# Minibinder design against a putative pre-16S rRNA nuclease

The target was a putative pre-16S rRNA nuclease from Prochlorococcus marinus, possibly a single domain of it. The site spanned its N-terminal tail, a short loop leading into a strand, and a C-terminal helix with the loop after it.

Target sequence: MKYSKPKSKSILSLDIGTKRIGLAYCDSLFITVNILPALRREKNKNEFKTIKSHIKKLNLTGFIVGLPLDDKGRMTSQAFDCKTYGEYLFNELKLPFSFVNEHSSTWESENRFGVKKDKSGLIDSLSAKVILEQWIQEGPELKELMGNKQI

Starting binder, 90 residues: NNGANAEISEAEFEELERLVDELLDADPDDPEEIIRLFRKVLEMALRMNVNITRLFFHIARQMRRGGFSEEIIEELRRIKEAFLEAARQQ

All structures were modelled, and every verdict on binding came from a prediction rather than a measurement.

At the start, binder helix 1 lay against target K5 and the D27–I31 loop. Binder helix 3 reached from that loop to target E133–E141. Each variant was built on and compared with the template, the best design up to that point.

## 1. G66M

With G66M, predicted binding was improved. The glycine in binder helix 3 had made no consistent contact, whereas methionine packed on target K5 and P6. Binder R65 also settled against target E141, although binder H58 lost its hydrogen bond to target S8. A flexible nonpolar side chain probably suited the proline ring and lysine stem. This variant became the template.

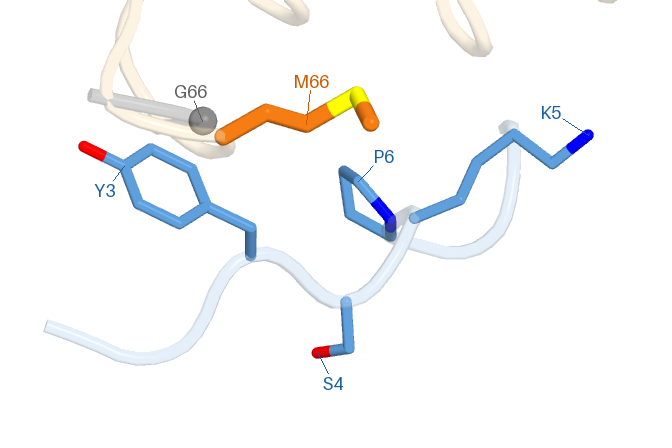
G66M beside target Y3–P6, with the old side chain in gray, the new one in orange and target residues in blue. Here and below, any dashes link polar atoms that lie close in one sampled model; the discussion ignores those that don't recur across predictions.

## 2. F57E

F57E ranked far lower and was dropped. The phenylalanine in binder helix 3 had rested on target I136 and Q137, and with glutamate the binder could not be placed reliably. A carboxylate was probably a poor cover for the nonpolar isoleucine.

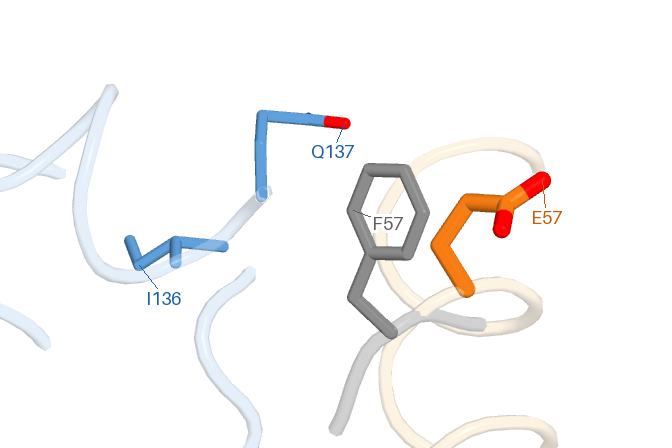
F57E with target I136 and Q137.

## 3. R61T

Predicted affinity decreased sharply with R61T, so the arginine stayed. From binder helix 3 it had packed on target F30 and W135, hydrogen-bonded to the backbone of target W135, I136 and G139, and formed a salt bridge with target E141. Threonine gave no dependable model of the complex, presumably because it lacked the reach and charge to cap the end of the target's helix.

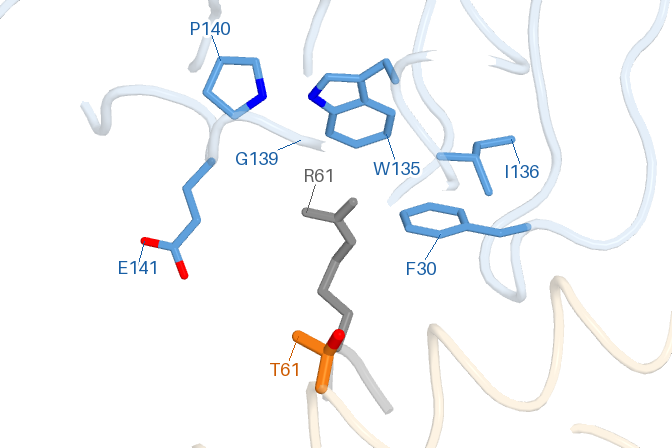
R61T with target F30, W135, I136 and G139–E141.

## 4. L16A+R65S

L16A+R65S left predicted binding essentially unchanged and was not adopted. In binder helix 1, alanine only grazed target L29, where leucine had packed, and binder L55 also lost contact with that residue. Binder R65 had packed on target P6 and paired with target E141, but sat near the like-charged target K9; serine merely brushed the proline. Either these contacts mattered little, or relief of repulsion offset their loss.

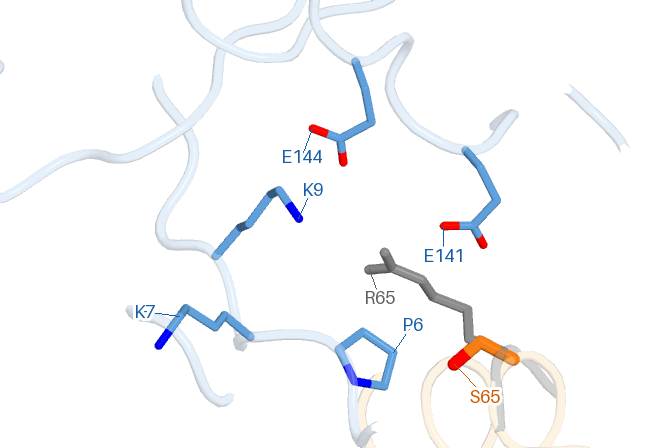
R65S with target P6, K7, K9, E141 and E144.

## 5. L16F+L55F

L16F+L55F was computed to be highly unfavorable and was discarded. Both binder leucines had packed on target L29, and L55, in helix 3, also met target I31. With the phenylalanines, no trustworthy binding mode emerged. The larger rings may have crowded the space around the target loop, though neither mutation could be blamed individually.

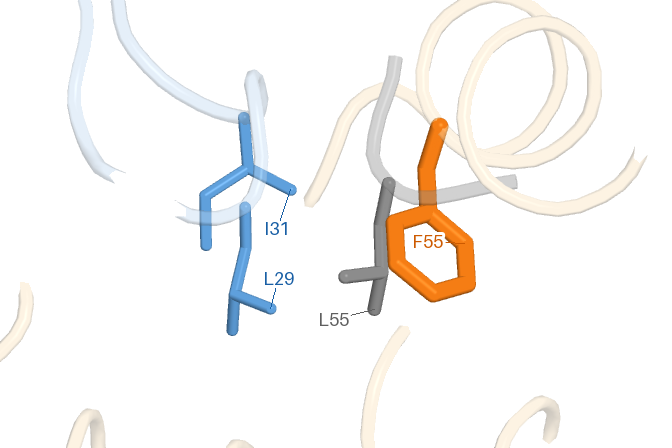
L55F with target L29 and I31.

## 6. N51I

N51I ranked much worse, leaving the template as it was. The asparagine, in the binder loop just before helix 3, had only skimmed target I31, yet isoleucine left the placement of the binder uncertain. So light a contact did not explain the result. Asparagine often caps the start of a helix, and that role may have been lost.

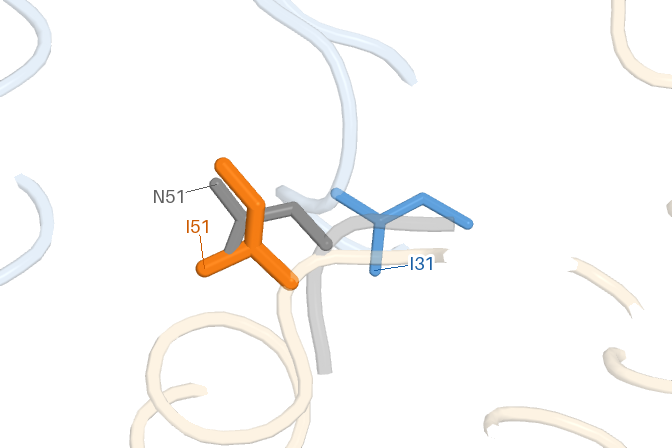
N51I with target I31.

## 7. F57Y+H58Y

Predicted affinity increased with F57Y+H58Y, and both mutations entered the template. Binder Y57 kept the phenylalanine's packing on target I136 and Q137. Binder Y58 gave up the histidine's hydrogen bond to the backbone of target S28, but still packed on target L29 and F30 and also reached target S8.

Nearby, binder R54 gained packing and a hydrogen bond to the backbone at target I31, while binder L55 stopped packing on target L29, as did binder R65 on target E141. Broader aromatic coverage may have helped, but the credit belonged to the pair.

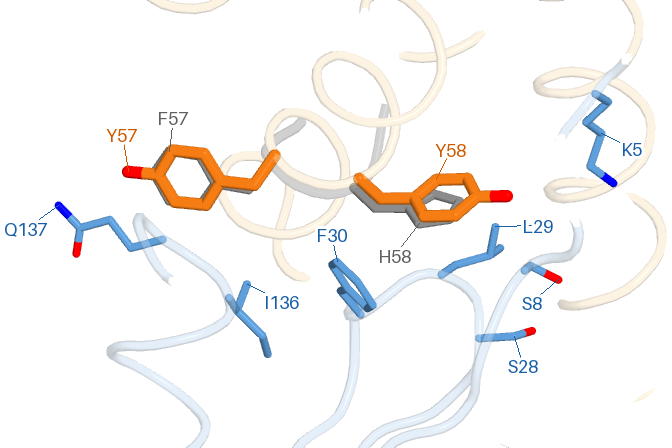
F57Y+H58Y with target K5, S8, S28–F30, I136 and Q137.

## 8. G3Y+G67E

G3Y+G67E ranked lower and was set aside. Binder G3, in the N-terminal loop, had made no lasting contact, whereas tyrosine packed on target L58 and N59 and hydrogen-bonded to their backbone. Binder E67 lost the glycine's faint contact with target Y3. Binder Y58 also left target S8, and binder Q62 lost its hydrogen bond to the backbone of target P6. The new peripheral contacts apparently failed to offset a looser hold on the target's tail.

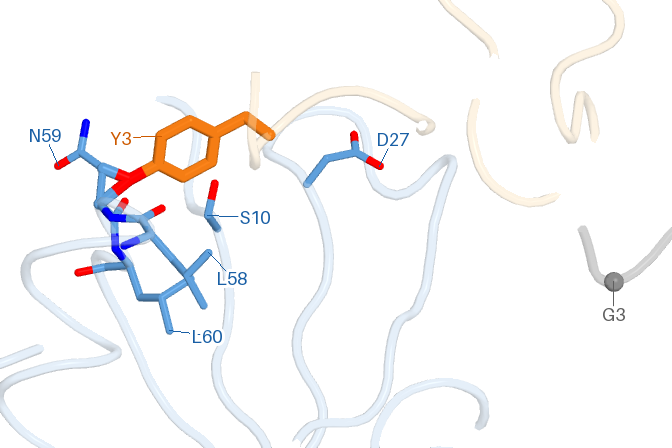
G3Y with target S10, D27 and L58–L60, the old binder overlaid on the new pose.

## 9. N51S+Y58H

With N51S+Y58H, predicted binding was reduced, and the template was kept. Binder S51 brushed target I31 much as asparagine had. Binder H58 regained its hydrogen bond to the backbone of target S28 but no longer packed on target S8. Binder I8 picked up target I31 as binder R54 stopped packing there, and binder E17 left target L29. This fitted a preference for tyrosine at binder position 58, although the serine could also have contributed.

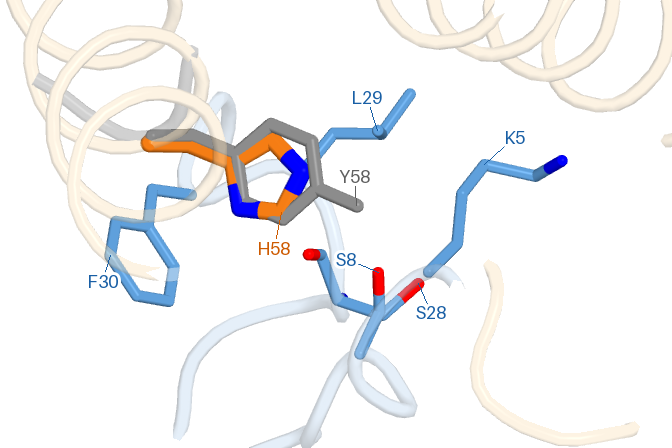
Y58H with target K5, S8 and S28–F30.

## 10. F13M

F13M ranked far worse and was rejected. In binder helix 1, methionine met the same target residues as phenylalanine: D27, L29 and I31. Binder E17 gained a hydrogen bond to target S28 and binder L55 regained target L29, but binder L24, Y58 and Q62 lost contacts with the target's tail. The contacts did not fully account for so large a drop; a broad, rigid ring may have seated the loop better than a flexible chain.

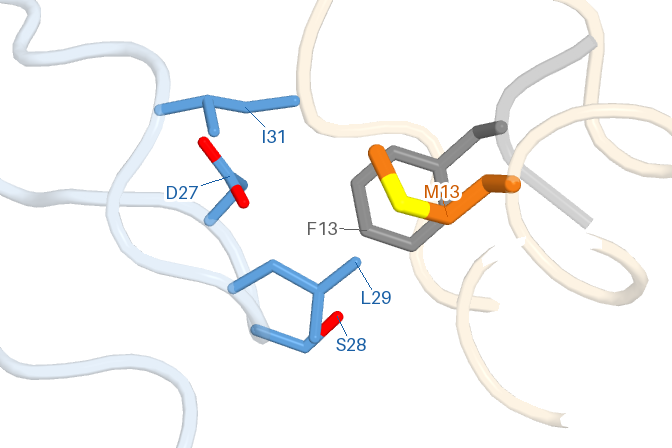
F13M with target D27–L29 and I31.

## 11. Y57G

Predicted affinity decreased steeply with Y57G, so the tyrosine remained. Its packing on target I136 and Q137 gave way to glancing contacts with those residues and target F30. Binder R54 also came off target I136 and binder Y58 off target S8, though binder R61 gained packing on target E141. Together with F57E, this suggested that the patch needed a large, mostly nonpolar cover. Glycine may also have destabilized the binder helix.

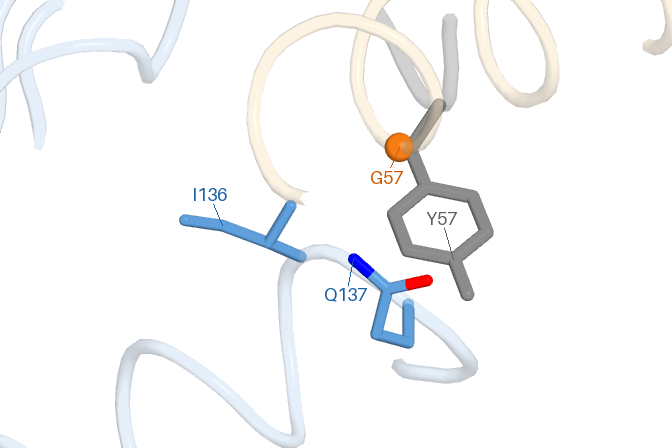
Y57G with target I136 and Q137.

## 12. L55A

L55A was computed to be strongly unfavorable and was not kept. Binder L55 had packed on target I31, whereas alanine scarcely reached it or target L29. Binder E17 and V20 gained contacts with the same target loop, but binder Y58 and Q62 lost theirs with the tail. The smaller side chain probably left a hydrophobic gap.

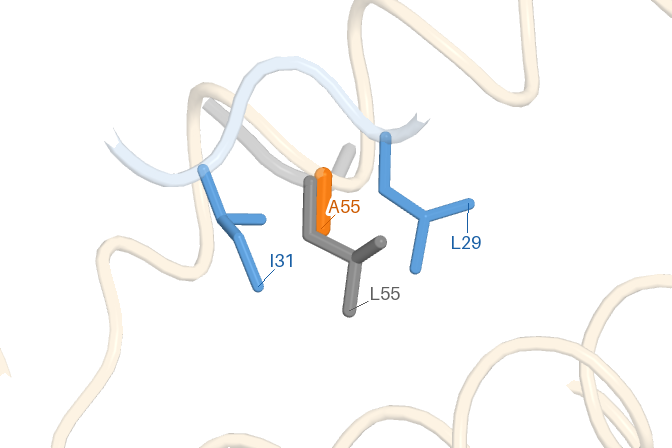
L55A with target L29 and I31.

## 13. M66F

M66F ranked worse, and methionine was retained. Binder M66 had by now lain along target Y3, S4, K5 and P6, while phenylalanine met only the proline. Binder L24, Q62 and R65 lost contacts with the tail too, despite gains by binder E17 and L55 at target S28 and L29. The rigid ring seemed less able to follow this extended stretch.

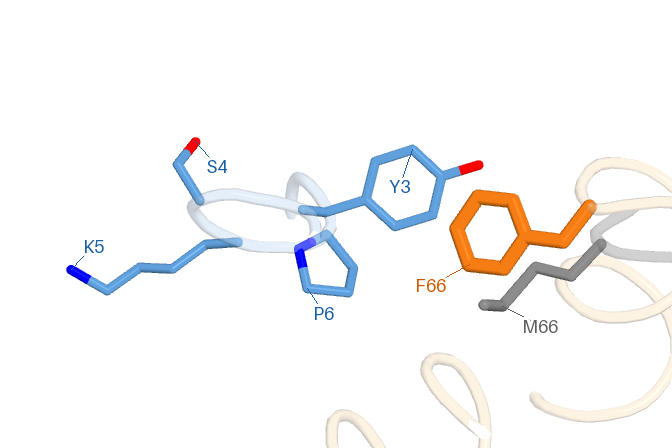
M66F with target Y3–P6.

## 14. A6V+R65Q

A6V+R65Q ranked about level with the template and did not replace it. In the binder's N-terminal loop, valine lost the alanine's marginal contact with target T32. Binder Q65 still packed on target P6, hydrogen-bonded to target E141 and removed the positive charge near target K9. Possibly offsetting this, binder R61 lost its hydrogen bond to the backbone of target G139, and binder R54 sat near the like-charged target K129.

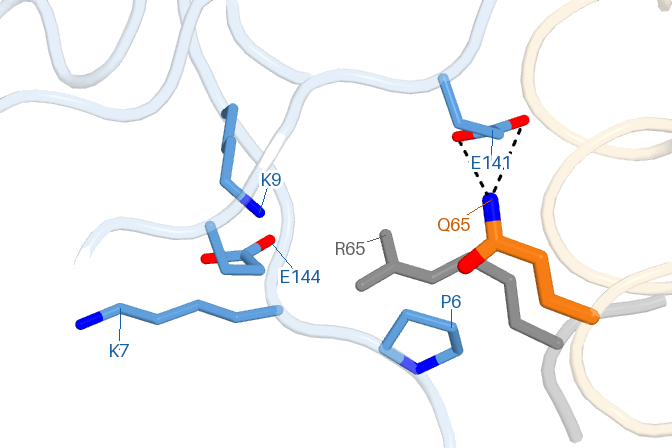
R65Q with target P6, K7, K9, E141 and E144.

## 15. E17K+R65Q

For E17K+R65Q, predicted binding was improved, and the pair was carried forward. In binder helix 1, lysine packed on target L29 as glutamate had. Binder Q65 again kept target P6, hydrogen-bonded to target E141 and avoided repulsion from target K9. The comparison with A6V+R65Q hinted that the lysine helped, but its contacts offered no reason, and neither mutation was tested alone.

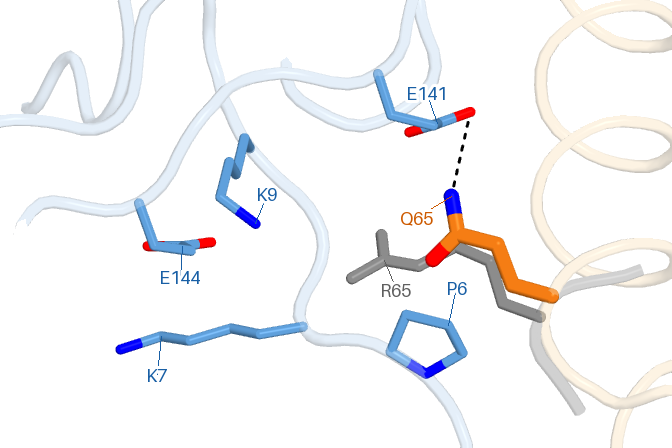
R65Q with target P6, K7, K9, E141 and E144.

## 16. F13M

On the updated template, F13M ranked far lower and was again dropped. Binder M13 kept the phenylalanine's packing on target L29 and I31 but lost target D27. Since that contact had survived in variant 10, the missing aromatic ring was the likelier common cause.

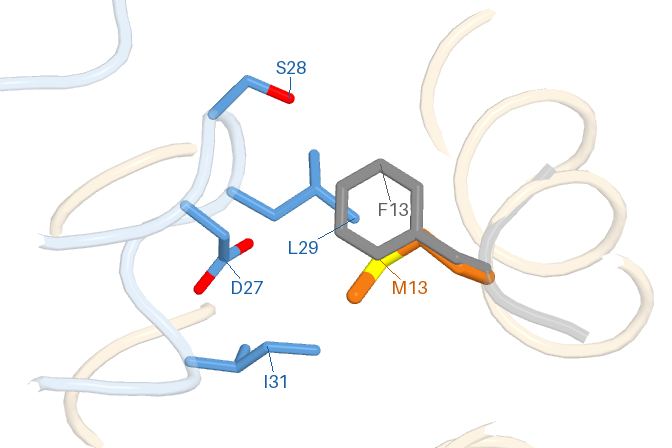
F13M with target D27–L29 and I31.

## 17. L55M+Y58L

Predicted binding was greatly reduced by L55M+Y58L, and the template stood. Binder L55 had packed on target I31, and binder Y58 on target S8, L29 and F30. The variant docked differently, with both new residues on target I123 and binder L58 also on target L126. Staying hydrophobic was apparently not enough to hold the original site, though the two effects could not be separated.

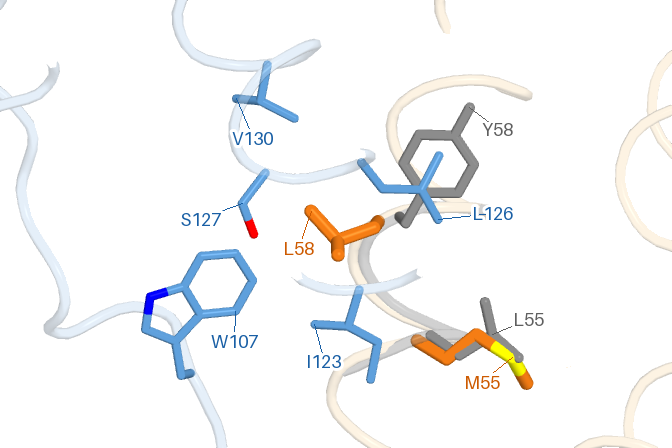
L55M+Y58L with target W107, I123, L126, S127 and V130, the old binder overlaid on the new pose.

## The resulting design

The best design was variant 15, carrying E17K+F57Y+H58Y+R65Q+G66M. It ranked far higher than the starting binder, and its interface was predicted with confidence.

Final sequence: NNGANAEISEAEFEELKRLVDELLDADPDDPEEIIRLFRKVLEMALRMNVNITRLFYYIARQMRQMGFSEEIIEELRRIKEAFLEAARQQ

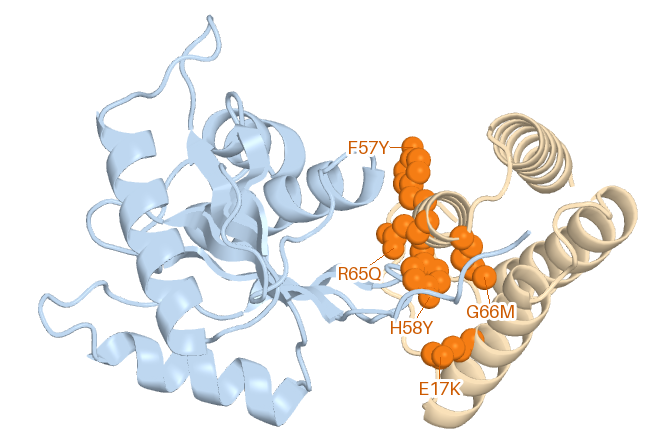
The final complex, with the target in pale blue, the binder in pale orange and side chains that differ from the start as orange spheres.

## What this target wanted from a binder

The predictions favored a closely fitted hydrophobic surface around target L29–I31, with phenylalanine at binder position 13, leucine at 55 and probably tyrosine at 58. Against target I136 and Q137, they favored an aromatic ring at binder position 57. Arginine at binder position 61 was strongly preferred to threonine, combining packing, backbone hydrogen bonds and a salt bridge to target E141. Binder R54 paired with target E133 but was never varied.

Along the target's tail, the predictions favored methionine at binder position 66 over glycine or phenylalanine. Binder D21 and D25, also untested, formed salt bridges with target K5. Binder position 65 appeared tolerant, with glutamine favored alongside lysine at 17.

The predictions argued against methionine at binder position 13, isoleucine at 51, alanine at 55, and glutamate or glycine at 57. They also disfavored enlarging binder L16 and L55 together, or replacing L55 and Y58 with methionine and leucine. Close shape matching appeared to matter more than hydrophobicity alone.